Nanobody recognition of a bacterial cupin

The target is a bacterial cupin type-2 domain-containing protein: MPHVFTAAHAARLPSMSGRISVDIFRHGSLDVRWYAPFGMDNQTPHDRDEVYVVASGEGHFRCEGELTPCRAGDLIFAPAGSEHRFEDFSADFGAWMILCGPKGGEAP

The starting binder is a nanobody of 116 residues: QVQLVESGGGLVRTGGSLRLSCAASGSGSLFVTFKWYRQAPGLQREWIATIYLGGSVDYASSVEGRFTGSRENEETVYLYLNNLEPEDTAVYYCEVLDFSSARDYWGQGTQVTVSS

This is the structural model for those sequences.
């Protein structure tokens, strides 16, 4: 298995109609995607904990009503089941999206 | 420069089994997902399974429980077709997404014919 996936290559991947993410790999509970929204981010809550690592651009992350600015280099945590989305993001916004752990999230 | 070749099709009786293979090659390539599709005469191409880098597999409901996908390595996947029925008769296609070129590639397909 290759060990390096570059954001430059990921940004050029073809997206399926209506999808804003591209699957990269799944290994055990790890589910890794490239996330590059355009227009409005209409995602629905996921049943696992998820992490975004912003690779390019900037925007704002809304989670459970709170809005926080984010930019390339930032790490974002969204708990399982949370309502979240990116807003006011730049045209070049792209992030690694990682879901892992059990359905319903990890217990504290 | 990516080449994608399906194989393993053939004629089989109802209730029989086949193993399809899909092998991708290309210098500098990084194959992330393989997908299996099939197309019966006069019908639209139907997605059957997605085999992820890392080995996980998703299936269409029409084949779940009968078909099994597996990934031997980064370049080769299989589709095991079990309990075949005449309705499974189709050309089976493999598609691969190459991360390095950021492009999808398709094979020419392999024919599966299920006789009663």
């Amino acid at each position: 298995m290759p060990h390096v996936f570059t954001a430059a290559h990921a940004a050029r991947l073809p997206s399926m109609s209506g999808r804003i993410s591209v699957d990269i790999f799944r290994h055990g509970s790890l589910d890794v995607r490239w996330y590059a929204p355009f227009g409005m981010d209409n995602q629905t809550p996921h049943d696992r904990d998820e992490v975004y690592v912003v690779a390019s651009g900037e925007g704002h992350f809304r989670c459970e009503g709170e809005l926080t600015p984010c930019r390339a280099g930032d790490l974002i945590f969204a708990p399982a089941g949370s309502e979240h989305r990116f807003e006011d993001f730049s045209a070049d916004f792209g992030a690694w999206m990682i879901l892992c752990g059990p359905k319903g999230g990890e217990a504290p | 420069q990516v080449q994608l070749v399906e194989s393993g099709g053939g004629l089989v009786r109802t209730g029989g089994s086949l193993r399809l293979s899909c092998a991708a090659s290309g210098s500098g390539s990084l194959f992330v997902t393989f997908k299996w599709y099939r197309q019966a005469p006069g019908l639209q191409r139907e997605w059957i399974a997605t085999i992820y880098l890392g080995g996980s597999v998703d299936y269409a409901s029409s084949v779940e429980g009968r078909f099994t996908g597996s990934r031997e390595n980064e370049e080769t996947v299989y589709l095991y077709l079990n309990n075949l029925e005449p309705e499974d008769t189709a050309v089976y296609y493999c598609e691969v997404l190459d991360f390095s070129s950021a492009r999808d590639y398709w094979g020419q397909g392999t024919q599966v014919t299920v006789s009663s």

The site takes in the target's N-terminal loop, a helical patch around H9 to R12, the loop that follows, and a strand from V22 to R26. All three of the nanobody's binding loops, CDR1 to CDR3, reach it. Numbering is sequential along each chain and follows no antibody scheme. All structures and binding effects here are computed predictions, not experimental findings.

The first candidate carries Y52->E in CDR2, where the tyrosine lies against target D23 and R26 and hydrogen-bonds to R26. Once the edit is introduced, the nanobody is predicted to become a far weaker binder. No reliable pose emerges, which suggests that a charge complementary to arginine cannot stand in for the ring.

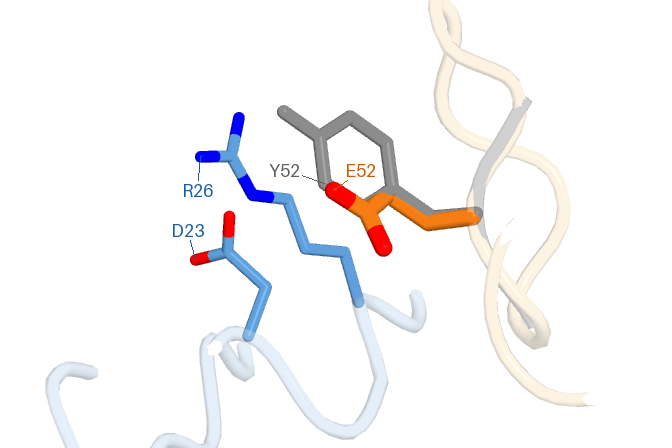
Y52->E is overlaid on the earlier pose beside target D23 and R26, with the old side chain gray, the new one orange and target residues blue. The close-ups each come from a single predicted structure, whose polar contacts are dashed; the text counts only contacts that most of the models share.

D98->S changes a CDR3 aspartate that only grazes target L13. The sequence containing it is predicted to bind about as tightly, and the edit is not kept. Serine is equally peripheral, so the acid seems dispensable.

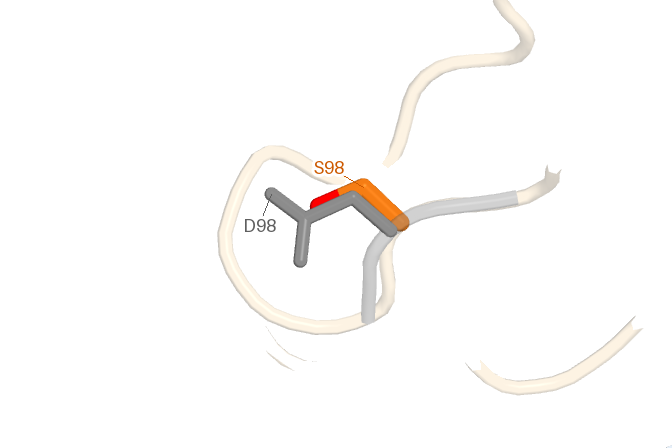
D98->S is shown, with no target residue near enough to draw.

Y52->N puts a small amide in place of the ring resting on target D23 and R26. Versus the running best, still the starting design, it is expected to bind far worse. The complex cannot be placed with confidence. Asparagine can form hydrogen bonds but probably lacks the reach and surface of tyrosine.

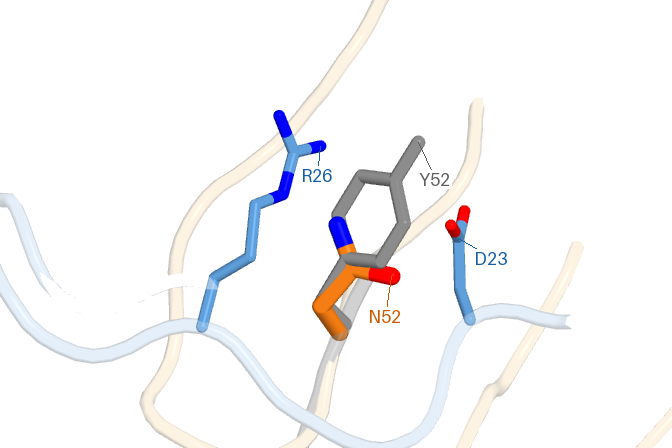
Y52->N is shown with target D23 and R26.

In V32->M + L53->F, the CDR1 valine skims target F5, D23 and I24. The CDR2 leucine sits against target M1, P2, F5 and F25, with a backbone-to-backbone hydrogen bond to R26. The computed consequence is that binding worsens sharply. No dependable pose remains; added bulk may crowd the site, but neither edit can be singled out.

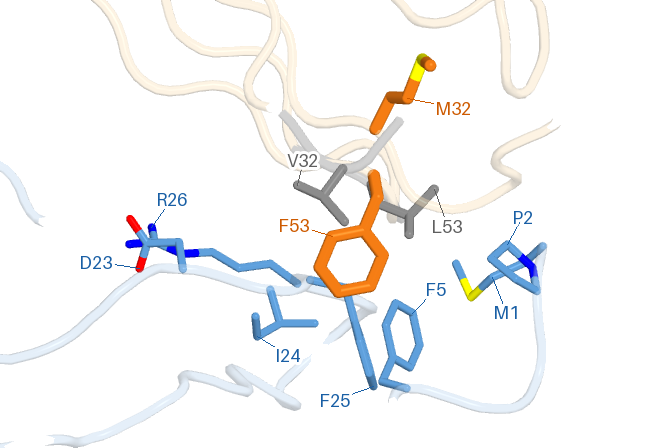
V32->M + L53->F is overlaid on the earlier pose among target M1, P2, F5 and D23 to R26.

Y52->S keeps a hydroxyl but removes the ring that meets target D23 and R26. In the model, it appears to leave the nanobody far worse at binding. The pose is again unresolved, and serine is presumably too short to put its hydroxyl where tyrosine does.

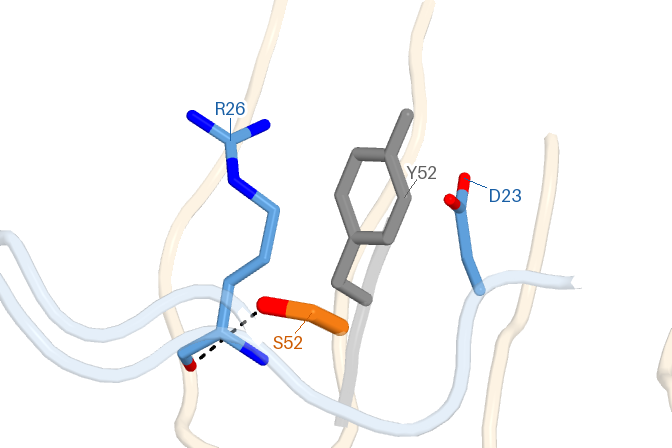
Y52->S appears beside target D23 and R26.

G55->M adds a side chain to a CDR2 glycine that brushes target R26. With it, the predicted binding becomes neither tighter nor weaker, and the starting design stays. Methionine also only brushes R26, apparently finding no surface to bury against.

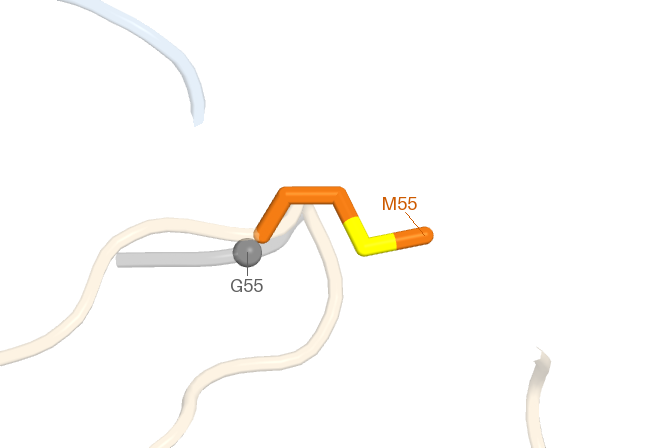
G55->M is shown, with no target residue in drawing range.

L97->G removes a CDR3 side chain that rests on target L13 and P14. This sequence is predicted to bind far more loosely. It has no trustworthy pose, plausibly because glycine gives up hydrophobic contact and loosens the loop.

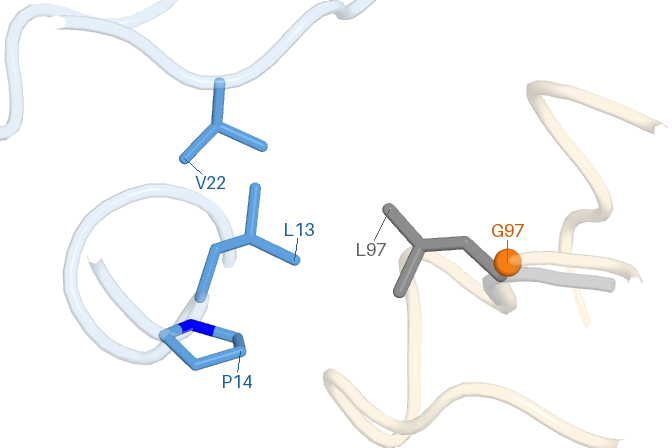
L97->G is shown with target L13, P14 and V22.

S100->Y enlarges a CDR3 serine in marginal contact with target H9 and R12. Versus the running best, it is predicted to bind far better, and it is carried forward. Y100 lies against H9, its backbone hydrogen-bonds to R12, and binder V32 settles onto target I24. Ring-to-ring contact with histidine likely helps seat the loop.

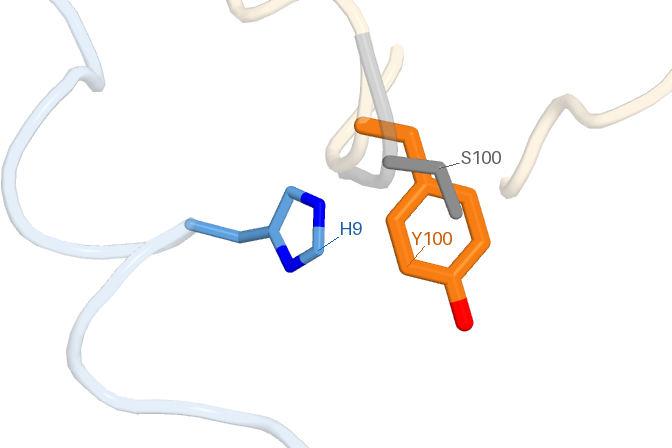
S100->Y is shown with target H9.

G55->D alters a glycine that now has no steady contact with the target. The modelled result is that binding improves, making this the running best. D55 hydrogen-bonds to the backbone of target G28. A carboxylate is a good acceptor for a backbone NH, which may explain its advantage over methionine.

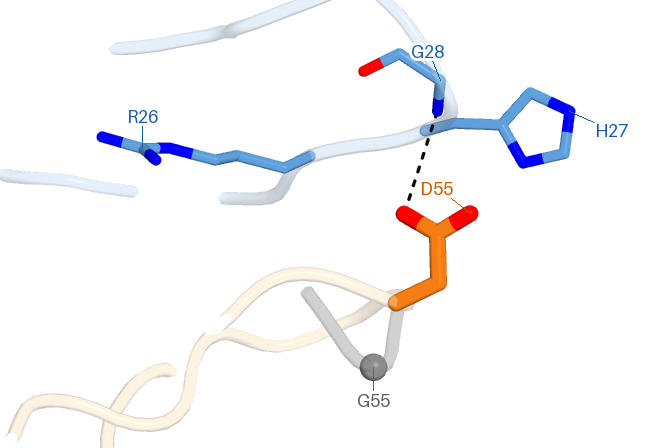
G55->D appears with target R26, H27 and G28.

F99->W enlarges the CDR3 ring nestled among target F5, H9, A10, L13 and I24. In the model, it leaves the nanobody far worse at binding. Tryptophan keeps those neighbours, but binder L30 loses target F5, and framework residue E74 of the binder loses its hydrogen bond to the target M1 backbone. The larger ring may prop the surfaces apart.

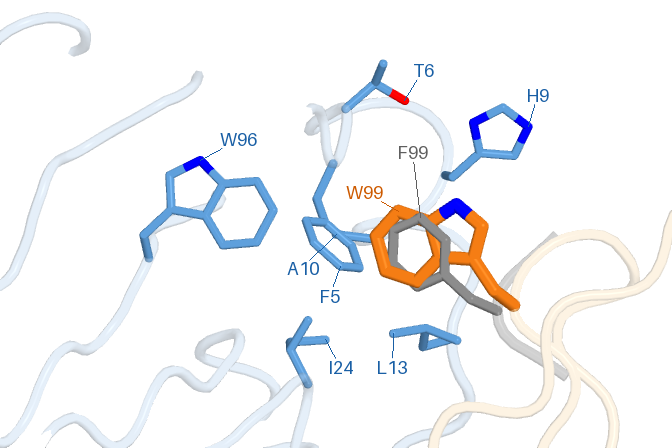
F99->W is shown among target F5, T6, H9, A10, L13, I24 and W96.

L30->Y + L97->M replaces a CDR1 leucine touching target P2 and F5 and the leucine touching target L13 and P14. Once both are introduced, the nanobody is expected to become a much weaker binder. Those contacts persist, and Y30 adds target M1 and a hydrogen bond to the target I24 backbone. But the pose shifts: binder Y52 leaves target D23 for S15 and M16, and binder V32 leaves target I24 for L13. The displacement probably costs more than the new contacts repay.

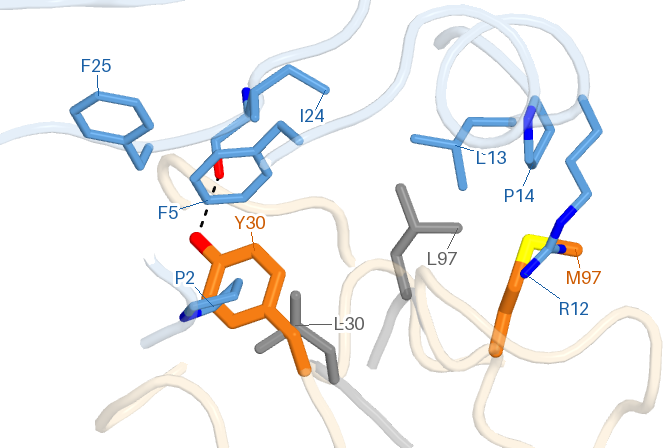
L30->Y + L97->M is shown with target P2, F5, R12, L13, P14, I24 and F25.

Y52->F + L53->Y changes the tyrosine bonded to target R26 and the leucine against target M1, F5 and F25. The resulting sequence is predicted to bind more loosely. Both positions keep their packing, but F52 lacks the hydrogen bond and binder V32 slips off target I24, while binder D55 gains bonds to target R26 and H27. The missing hydroxyl or the added bulk could be responsible.

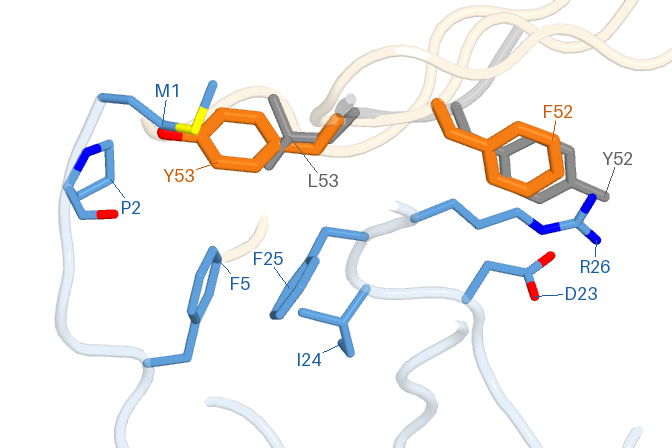
Y52->F + L53->Y appears with target M1, P2, F5 and D23 to R26.

V32->I + S101->R edits the valine on target I24 and a CDR3 serine that grazes target R12. Versus the running best, the pair is predicted to bind better, and both edits are kept. I32 stays on I24, and R101 has no steady partner. Isoleucine may fit more snugly, but the contacts do not explain the gain or assign it to either edit.

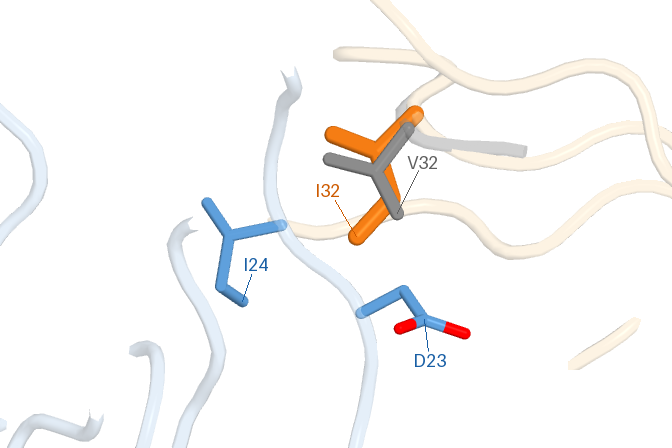
V32->I is shown with target D23 and I24.

I32->V + Y100->S reverts the residues lying on target I24 and H9, respectively. The computed consequence is that binding worsens. V32 now only skims the target, and S100 keeps the backbone bond to target R12 but loses H9, while binder E74 gains contact with target M1. Lost packing at either edited position is a likely cause.

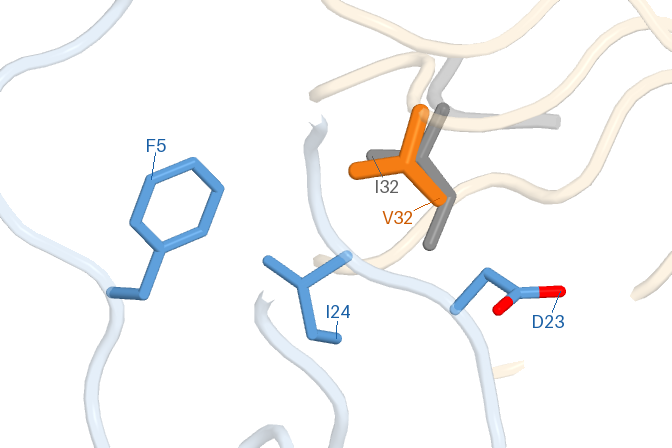
I32->V is shown with target F5, D23 and I24.

D98->Y puts a ring where aspartate lightly brushes target L13. In the model, it appears to leave the nanobody far worse at binding. Y98 remains peripheral, but binder L30 trades target P2 for H3, binder I32 trades target I24 for L13, and binder E74 loses its bond to target M1. Since serine is tolerated here in the starting design, bulk may be disturbing the fit indirectly.

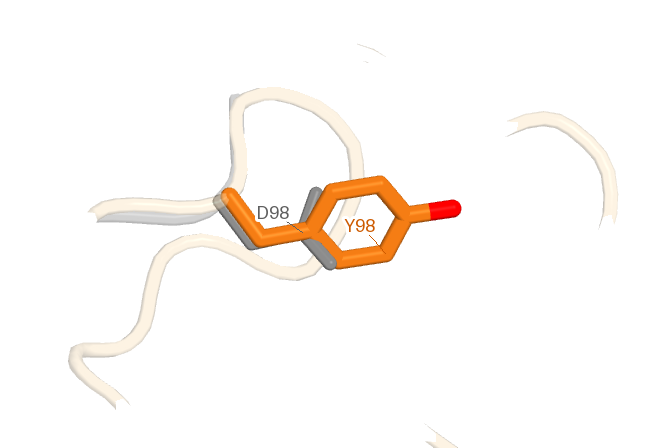
D98->Y is shown, with no target residue close enough to include.

F99->Q replaces the ring surrounded by target F5, H9, A10, L13 and I24 with an amide. Once it is introduced, the nanobody is predicted to become a far weaker binder. No convincing pose is found, probably because a polar group is costly to bury among these largely nonpolar residues.

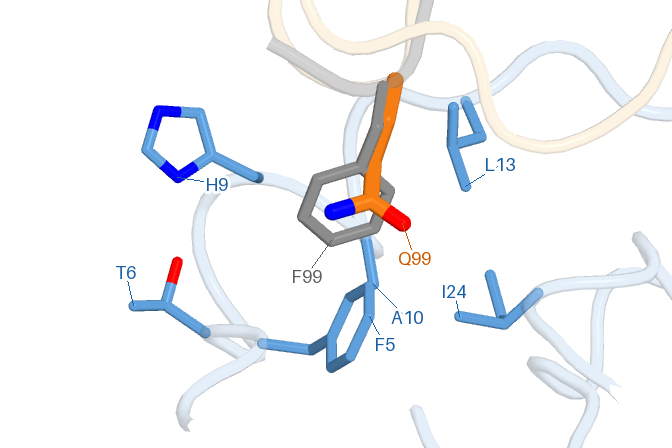
F99->Q is overlaid on the earlier pose among target F5, T6, H9, A10, L13 and I24.

G54->K + R101->A changes a CDR2 glycine skimming target M1 and R26 and the arginine with no steady partner. This sequence is expected to bind more loosely. K54 lies against target M1 and H27, and A101 grazes target R12. A lysine near target R26 may be repelled, or R101 may help indirectly; the contacts do not decide.

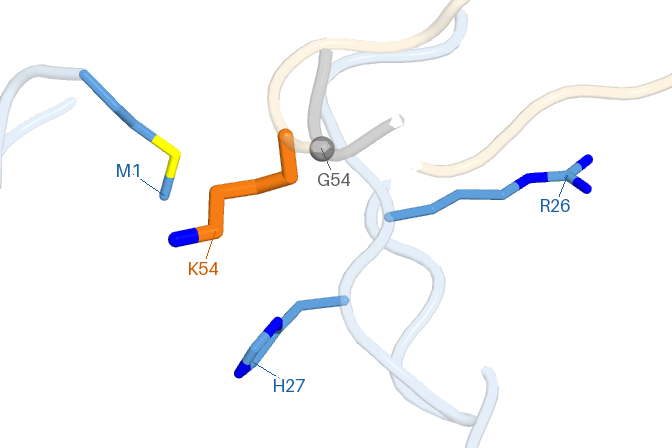
G54->K is shown with target M1, R26 and H27.

Y100->N shrinks the residue that lies on target H9 and bonds through its backbone to target R12. Versus the running best, it is predicted to bind worse. N100 keeps both contacts and adds a hydrogen bond to H9, while binder L30 and E74 turn from target P2 and M1 to H3. A broad ring seems worth more here than an extra hydrogen bond.

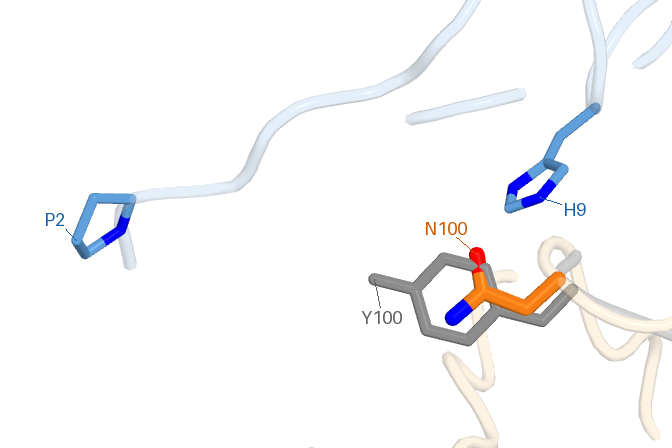
Y100->N appears with target P2 and H9.

F99->M offers a flexible nonpolar chain in place of the ring among target F5, H9, A10, L13 and I24. The modelled result is that binding roughly holds, and F99 stays. Methionine keeps all but I24, binder A102 loses target L13, and binder D55 gains contacts with target R26 and H27. The pocket appears to need a hydrophobic group of moderate size, aromatic or not.

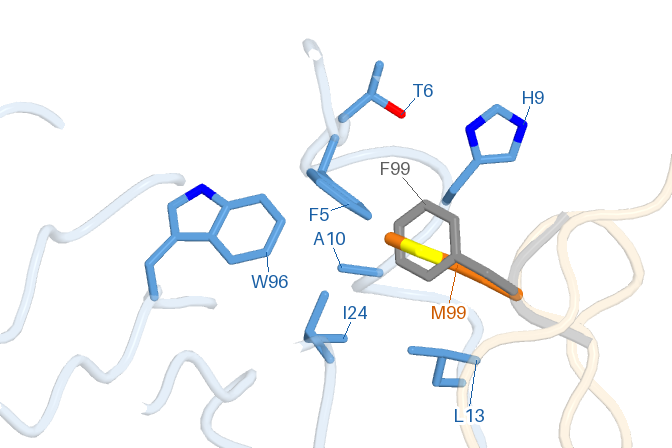
F99->M is shown among target F5, T6, H9, A10, L13, I24 and W96.

The best design overall carries V32->I + G55->D + S100->Y + S101->R and is predicted to bind far better than the start, with a confidently modelled interface: QVQLVESGGGLVRTGGSLRLSCAASGSGSLFITFKWYRQAPGLQREWIATIYLGDSVDYASSVEGRFTGSRENEETVYLYLNNLEPEDTAVYYCEVLDFYRARDYWGQGTQVTVSS

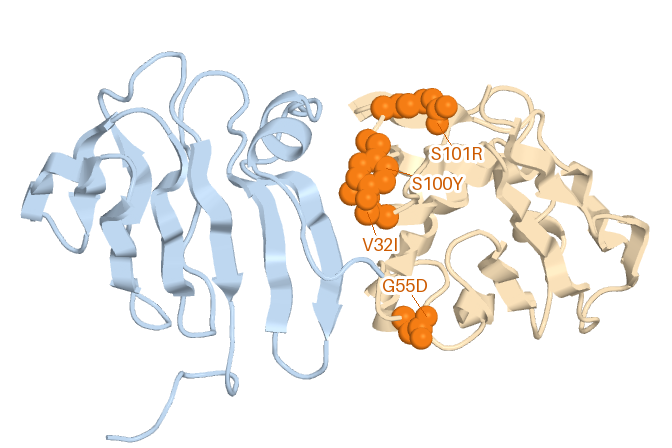
The final complex is shown with the target pale blue, the binder pale orange and the side chains that differ from the start as orange spheres.

The predictions favor a binder that combines nonpolar packing around the target's helical patch with polar recognition around target R26. In CDR3 this means L97 on target L13 and P14, phenylalanine or methionine at 99, and tyrosine at 100 against target H9. In CDR2 it means Y52 on target D23 and R26, and an aspartate at 55 reaching the target backbone. Binder D58 forms a salt bridge with target R26, though its contribution is untested. The favored design also keeps aliphatic side chains at 30, 32 and 53 and arginine at 101, but the evidence for these comes only from paired edits.

The predictions disfavor small or acidic replacements for binder Y52, glycine at 97, a bulky ring at 98, and an oversized or polar side chain at 99. They also give little reward to a new hydrogen bond that comes with a disturbance of the existing packing.